Substitutions in an antibody Fv against a Leptospira WGR domain protein

The target is a WGR domain protein from Leptospira, possibly just one domain of it: MKHYLTFQDDKSDKFWQIEVSENSFTVTYGKTGTSGQTQIKTFDDKEICLKEAKKLLSEKLKKGYVETDPPISSTSSDSSKKKTQLPQKLLFLKQNQK

The starting Fv, numbered sequentially along its heavy (HC) and light (LC) chains: VH: QVQLVQSGAEVKKPGASVKVSCKASGYTFTSLQTQWVRQAPGQGLEWMGEIHLHNGRTEYTENFKDRVTMTRDTSTSTVYMELSSLRSEDTAVYYCARDSPGGSYFNSFAVWGQGTLVTVSS VL: DIQMTQSPSSLSASVGDRVTITCGASENIDDELNWYQQKPGKAPKLLIYGSDNLADGVPSRFSGSGSGTDFTLTISSLQPEDFATYYCQNAYAIPATFGQGTKVEIK

All structures and binding changes here are computed predictions, not measurements.

1. From what the model says, combining HC Leu32 to Glu, LC Asp30 to Thr and LC Tyr92 to Phe likely diminishes binding. LC Asp30 has a salt bridge to target Lys14 and a hydrogen bond to target Tyr65, LC Tyr92 rests on target Tyr29, and HC Leu32 grazes target Thr42 and Asp44. The mutant cannot be placed reliably, but removing a paired charge and adding an acid near another could both hurt.

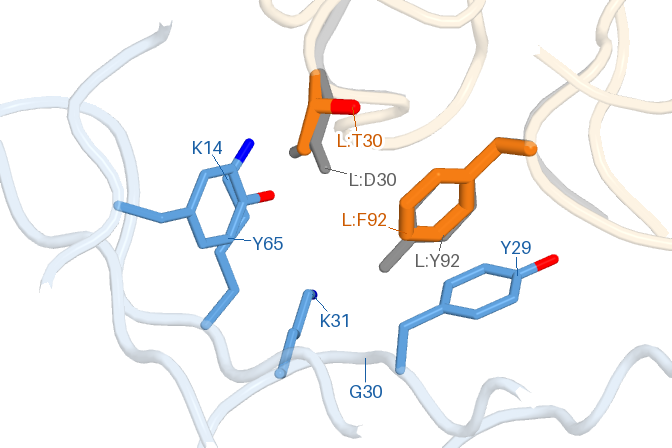
LC Tyr92 to Phe and Asp30 to Thr, overlaid on the earlier pose by target Lys14, Tyr29 and Tyr65, with old side chains gray, new ones orange and target residues blue. The close-ups each come from a single predicted structure, whose polar contacts are dashed; the discussion ignores those that don't recur across predictions.

2. Predicted binding under HC Gly103 to Thr is preserved. Both residues only brush target Lys41 and Glu52, so there seems to be room for a small side chain. Contacts gained elsewhere bring no clear benefit, and the starting Fv remains the working design.

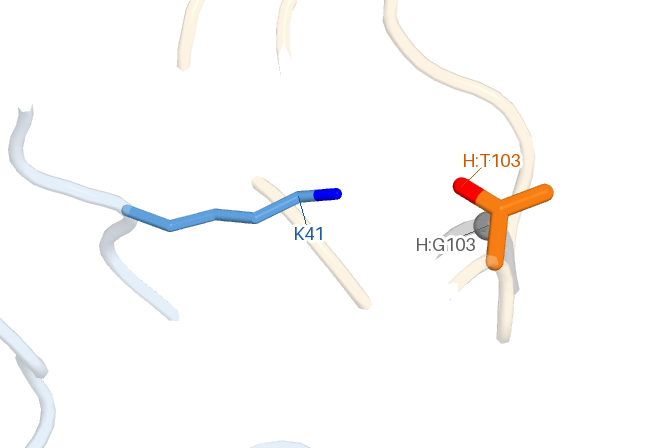
HC Gly103 to Thr with target Lys41.

3. The calculations indicate that HC Thr30 to Arg is about neutral toward complex formation. Thr skims target Thr42 and Phe43, while Arg finds no lasting partner. With little to lose and nothing for the new charge to pair with, the result makes sense. Thr stays.

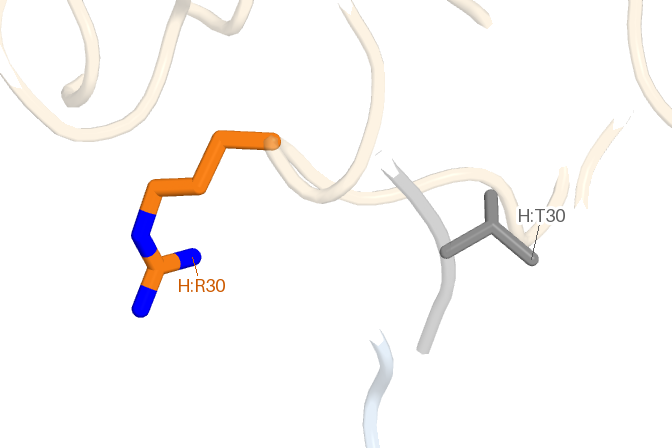
HC Thr30 to Arg, with the old binder overlaid on the new pose.

4. Computed affinity following HC Tyr27 to His turns out essentially unchanged. Neither ring touches the target consistently, which probably explains the indifference, and Tyr is retained.

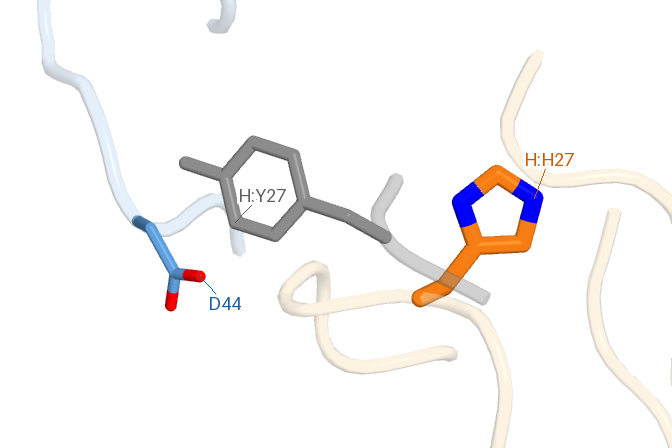
HC Tyr27 to His with target Asp44.

5. As a result of HC Phe29 to Glu, HC Phe106 to Tyr and LC Tyr92 to Leu, predicted affinity decreases sharply. The original rings lie against the target: HC Phe29 on Ile48, HC Phe106 on Val27, Gln39 and Lys41, and LC Tyr92 on Tyr29. No dependable pose emerges for the mutant. Making two greasy contacts more polar while removing an aromatic pairing may be too much at once.

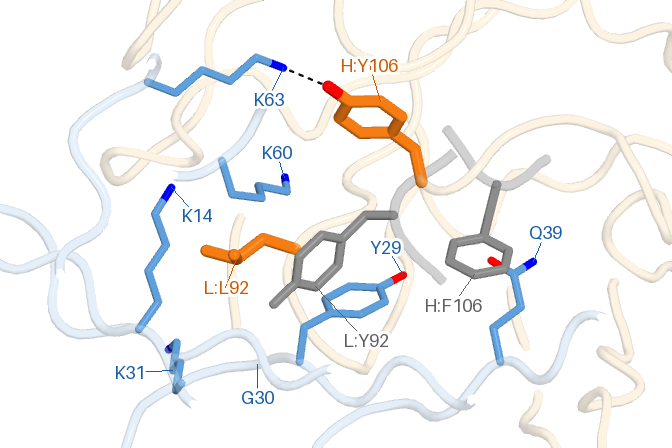
HC Phe106 to Tyr and LC Tyr92 to Leu with target residues including Tyr29, Gln39 and Lys60.

6. What HC Asp99 to Met does to modelled binding is reduce it. Asp forms a salt bridge with target Lys41, which uncharged Met cannot replace. The mutant's position is uncertain, but since this is a single substitution, the lost charge pair is a reasonable suspect.

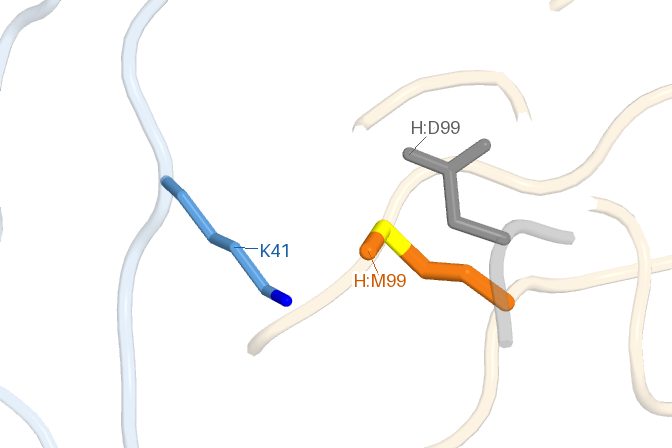
HC Asp99 to Met with target Lys41.

7. According to the model, HC Phe29 to Met likely has little effect on binding. The ring's contact with target Ile48 disappears, and Met makes no consistent replacement. HC Leu32 and Gln33 settle against the target's Lys41 to Phe43 stretch, perhaps compensating. The working design keeps Phe, although it looks dispensable.

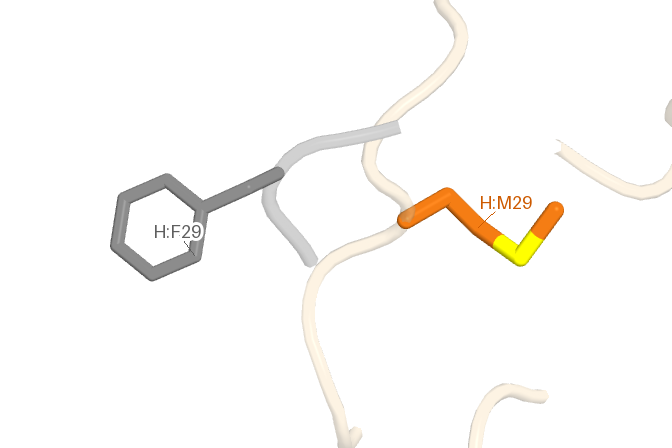
HC Phe29 to Met, with the old binder overlaid on the new pose.

8. Binding under HC Asp99 to Trp, HC Phe106 to Tyr and LC Tyr92 to Lys is predicted to be severely impaired. These sites supply the salt bridge to target Lys41, the packing around target Val27 and the contact with target Tyr29. The model cannot settle on a new arrangement. Losing the acid fits mutant 6, but the other substitutions may also contribute.

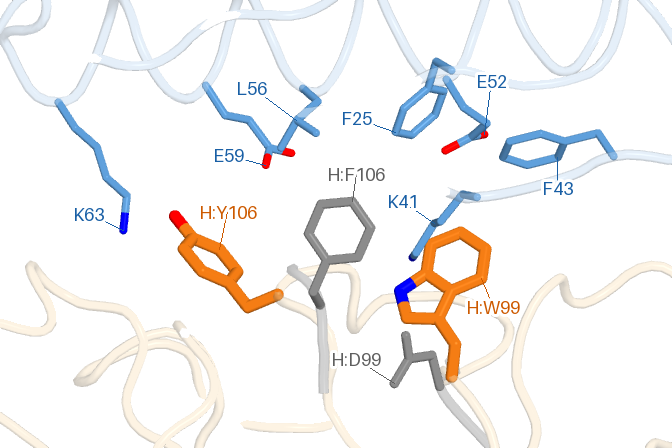
HC Phe106 to Tyr and Asp99 to Trp, overlaid on the earlier pose by target Phe25, Lys41 and Glu52.

9. The calculations find LC Ile94 to Arg roughly neutral toward complex formation. The backbone hydrogen bond to target Gln37 goes, and Arg just reaches target Gln39. A new bond from the backbone of HC Ser100 to target Lys41 may offset the loss. The starting Fv is still the working design.

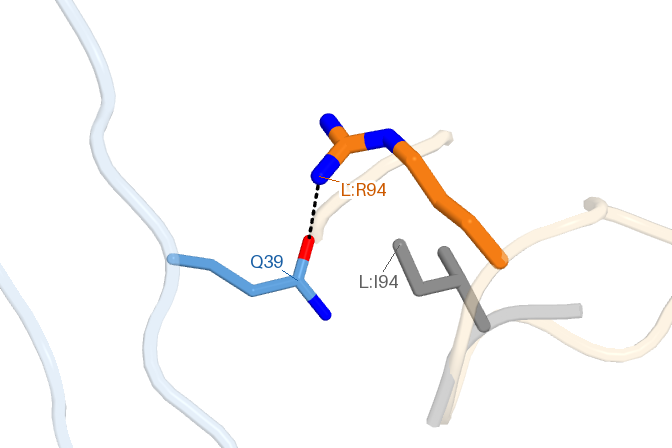
LC Ile94 to Arg with target Gln39.

10. Predicted affinity following HC Ser100 to Leu turns out much higher, and this becomes the working design. Either residue only grazes target Lys41, so direct contact does not explain it. Elsewhere, HC Leu32 gains packing on target Phe43, HC Gln33 leans on target Lys41, and HC His52 hydrogen bonds to target Thr42, though LC Glu32 loses its salt bridge to target Lys60. Leu may help shape the heavy-chain loops.

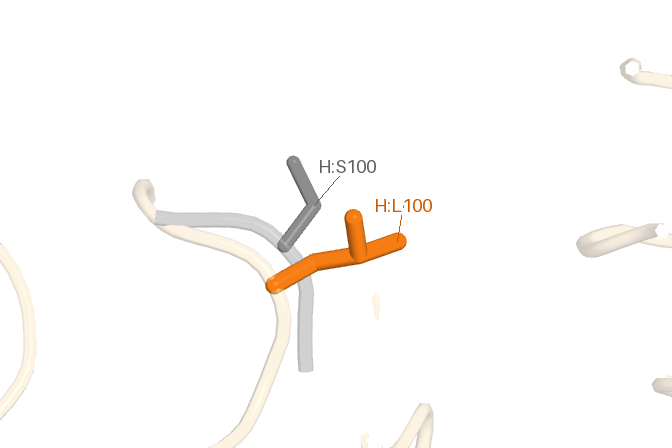
Close-up of HC Ser100 to Leu.

11. With HC Leu100 to Ala, computed affinity decreases steeply, so Leu stays. Contact with target Lys41 remains marginal, while other contacts are traded, including the loss of HC His52 packing on target Thr42. Since Ser and Ala both fare far worse than Leu, I would infer that side-chain bulk matters here, probably indirectly.

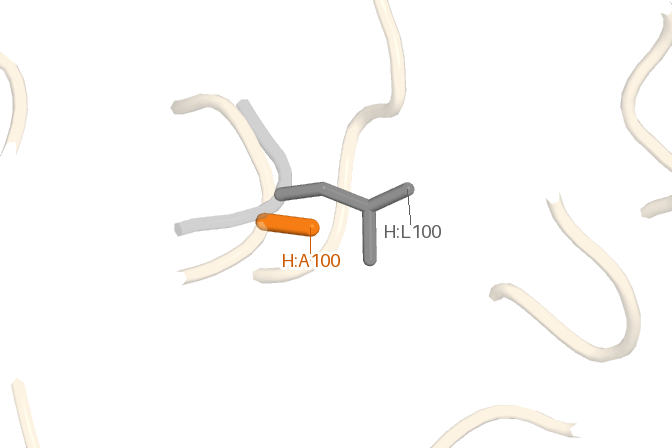
Close-up of HC Leu100 to Ala.

12. What HC Gly102 to Gln, Gly103 to Ala and Ser104 to Glu do to predicted binding is reduce it greatly. The original residues hydrogen bond to target Lys41, Glu52 and Glu59 respectively, the glycines through their backbones. All three bonds vanish as the pose shifts. HC Ala103 packs against target Phe25 and Glu52, and HC Glu104 against target Leu56, but the new acid also sits near target Glu52. Repulsion and an altered loop shape are both plausible causes.

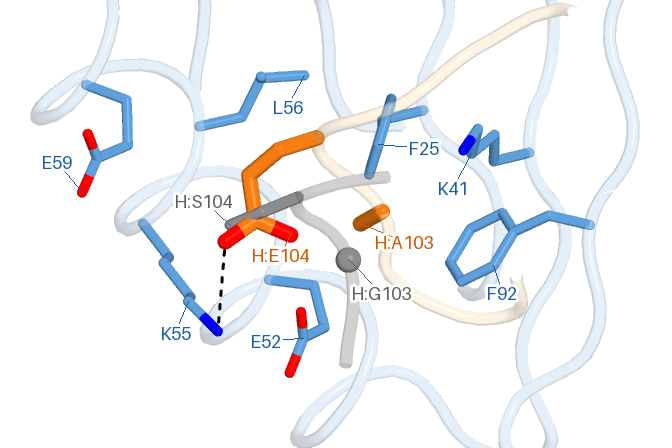
HC Gly103 to Ala and Ser104 to Glu with target Phe25, Glu52, Leu56 and Glu59.

13. From what the model says, HC Thr30 to Lys, Ser31 to Leu and Gln33 to Trp together likely diminish binding a great deal. The first two sites touch the target lightly, but HC Gln33 hydrogen bonds to the backbone of target Ile40 and lies against target Lys41. Three larger side chains might crowd this strand, though without a trustworthy pose that is a guess.

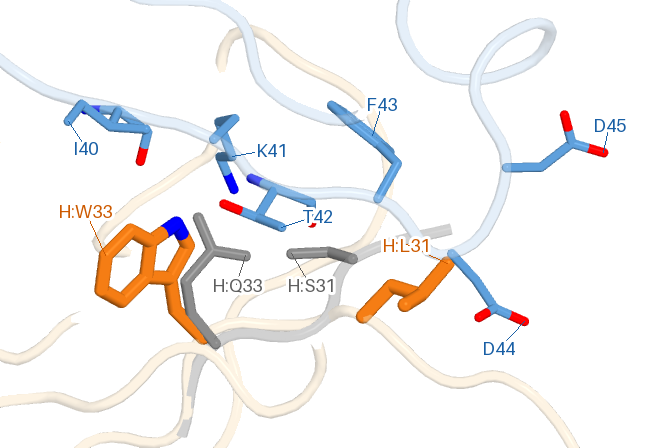
HC Gln33 to Trp and Ser31 to Leu, overlaid on the earlier pose by target Ile40 through Asp45.

14. Modelled binding under HC Phe29 to Ile, Tyr105 to Asn and Phe106 to Trp is impaired. HC Ile29 gives up faint contacts, HC Asn105 keeps the backbone bond to target Lys41, and HC Trp106 adds target Ile40 to its existing packing. However, HC Asn107 and LC Tyr92 both lose hydrogen bonds to target Gln39. The bigger ring may disturb its neighbors, a cost that new light-chain contacts apparently do not cover.

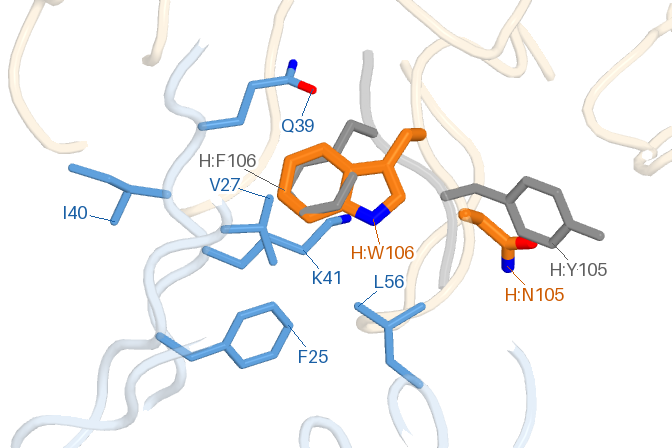
HC Phe106 to Trp and Tyr105 to Asn with target Phe25, Val27, Gln39, Ile40 and Lys41.

15. The calculations indicate that HC Thr30 to Ser, Gly103 to Asn and Tyr105 to Glu strongly disfavor complex formation. The backbone bond at HC 103 switches from target Glu52 to Lys41. HC Glu105 retains its own bond to target Lys41 but brings negative charge close to target Glu59, echoing mutant 12. HC Ser30 barely reaches the target, and HC Leu32 loses its hold on target Thr42, Phe43 and Asp44. Any of these could contribute.

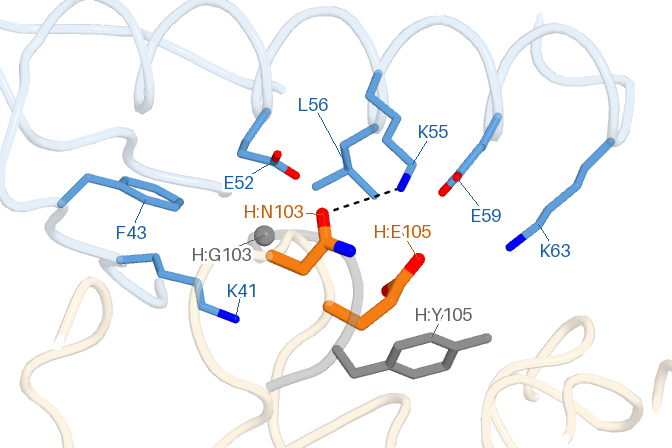
HC Gly103 to Asn and Tyr105 to Glu with target Lys41, Glu52 and Glu59.

16. Predicted affinity following HC Phe106 to Leu, LC Asp30 to Glu and LC Ile94 to Arg turns out higher, and all three enter the working design. HC Leu106 drops target Val27 but still packs against Phe25, Gln39 and Lys41. LC Asp30 pairs only with target Lys14, whereas the longer Glu also reaches Lys60 and Lys63, and both packs against and hydrogen bonds to Tyr65. LC Arg94 lies along target Gln39 with a backbone bond to Gln37. The wider charge network is an appealing explanation, especially as Arg alone was neutral in the starting Fv, but the individual shares are unresolved.

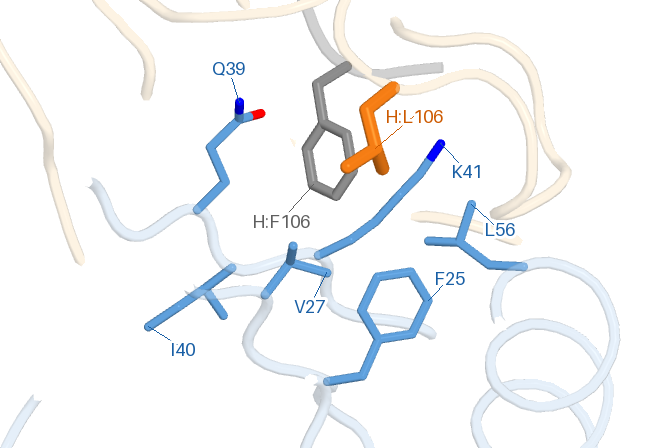
HC Phe106 to Leu with target Phe25, Val27, Gln39 and Lys41.

The best design overall is mutant 16, carrying HC Leu100, HC Leu106, LC Glu30 and LC Arg94. It is predicted to bind far better than the start, with moderate confidence in its interface: VH: QVQLVQSGAEVKKPGASVKVSCKASGYTFTSLQTQWVRQAPGQGLEWMGEIHLHNGRTEYTENFKDRVTMTRDTSTSTVYMELSSLRSEDTAVYYCARDLPGGSYLNSFAVWGQGTLVTVSS VL: DIQMTQSPSSLSASVGDRVTITCGASENIEDELNWYQQKPGKAPKLLIYGSDNLADGVPSRFSGSGSGTDFTLTISSLQPEDFATYYCQNAYARPATFGQGTKVEIK

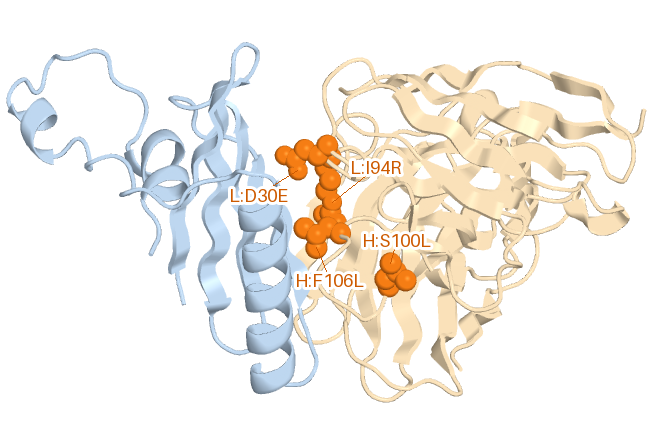
The final complex, with the target pale blue, the binder pale orange and the changed side chains as orange spheres.

For this target, the predictions favor a close grip on the stretch from Gln39 to Asp44, supplied by HC Leu32, Gln33, His52 and the third heavy-chain loop. That loop does best with Leu rather than a small residue at HC 100, an acid at HC 99, and a nonpolar side chain such as Leu or Phe at HC 106. Small, uncharged residues at HC 102 to 104 suit its hydrogen bonds to target Lys41, Glu52 and Glu59. On the light chain, acids at LC 30 to 32 complement target Lys14, Lys60 and Lys63, and LC Tyr92 seems worth keeping, though it was never changed alone.

HC 27, 29 and 30 look tolerant but offer little gain. The things to avoid are losing the charge at HC 99 and, on the weaker evidence of combined substitutions, placing acids at HC 104 or 105 near the target's glutamates or adding bulk at HC 31, 33 and 106.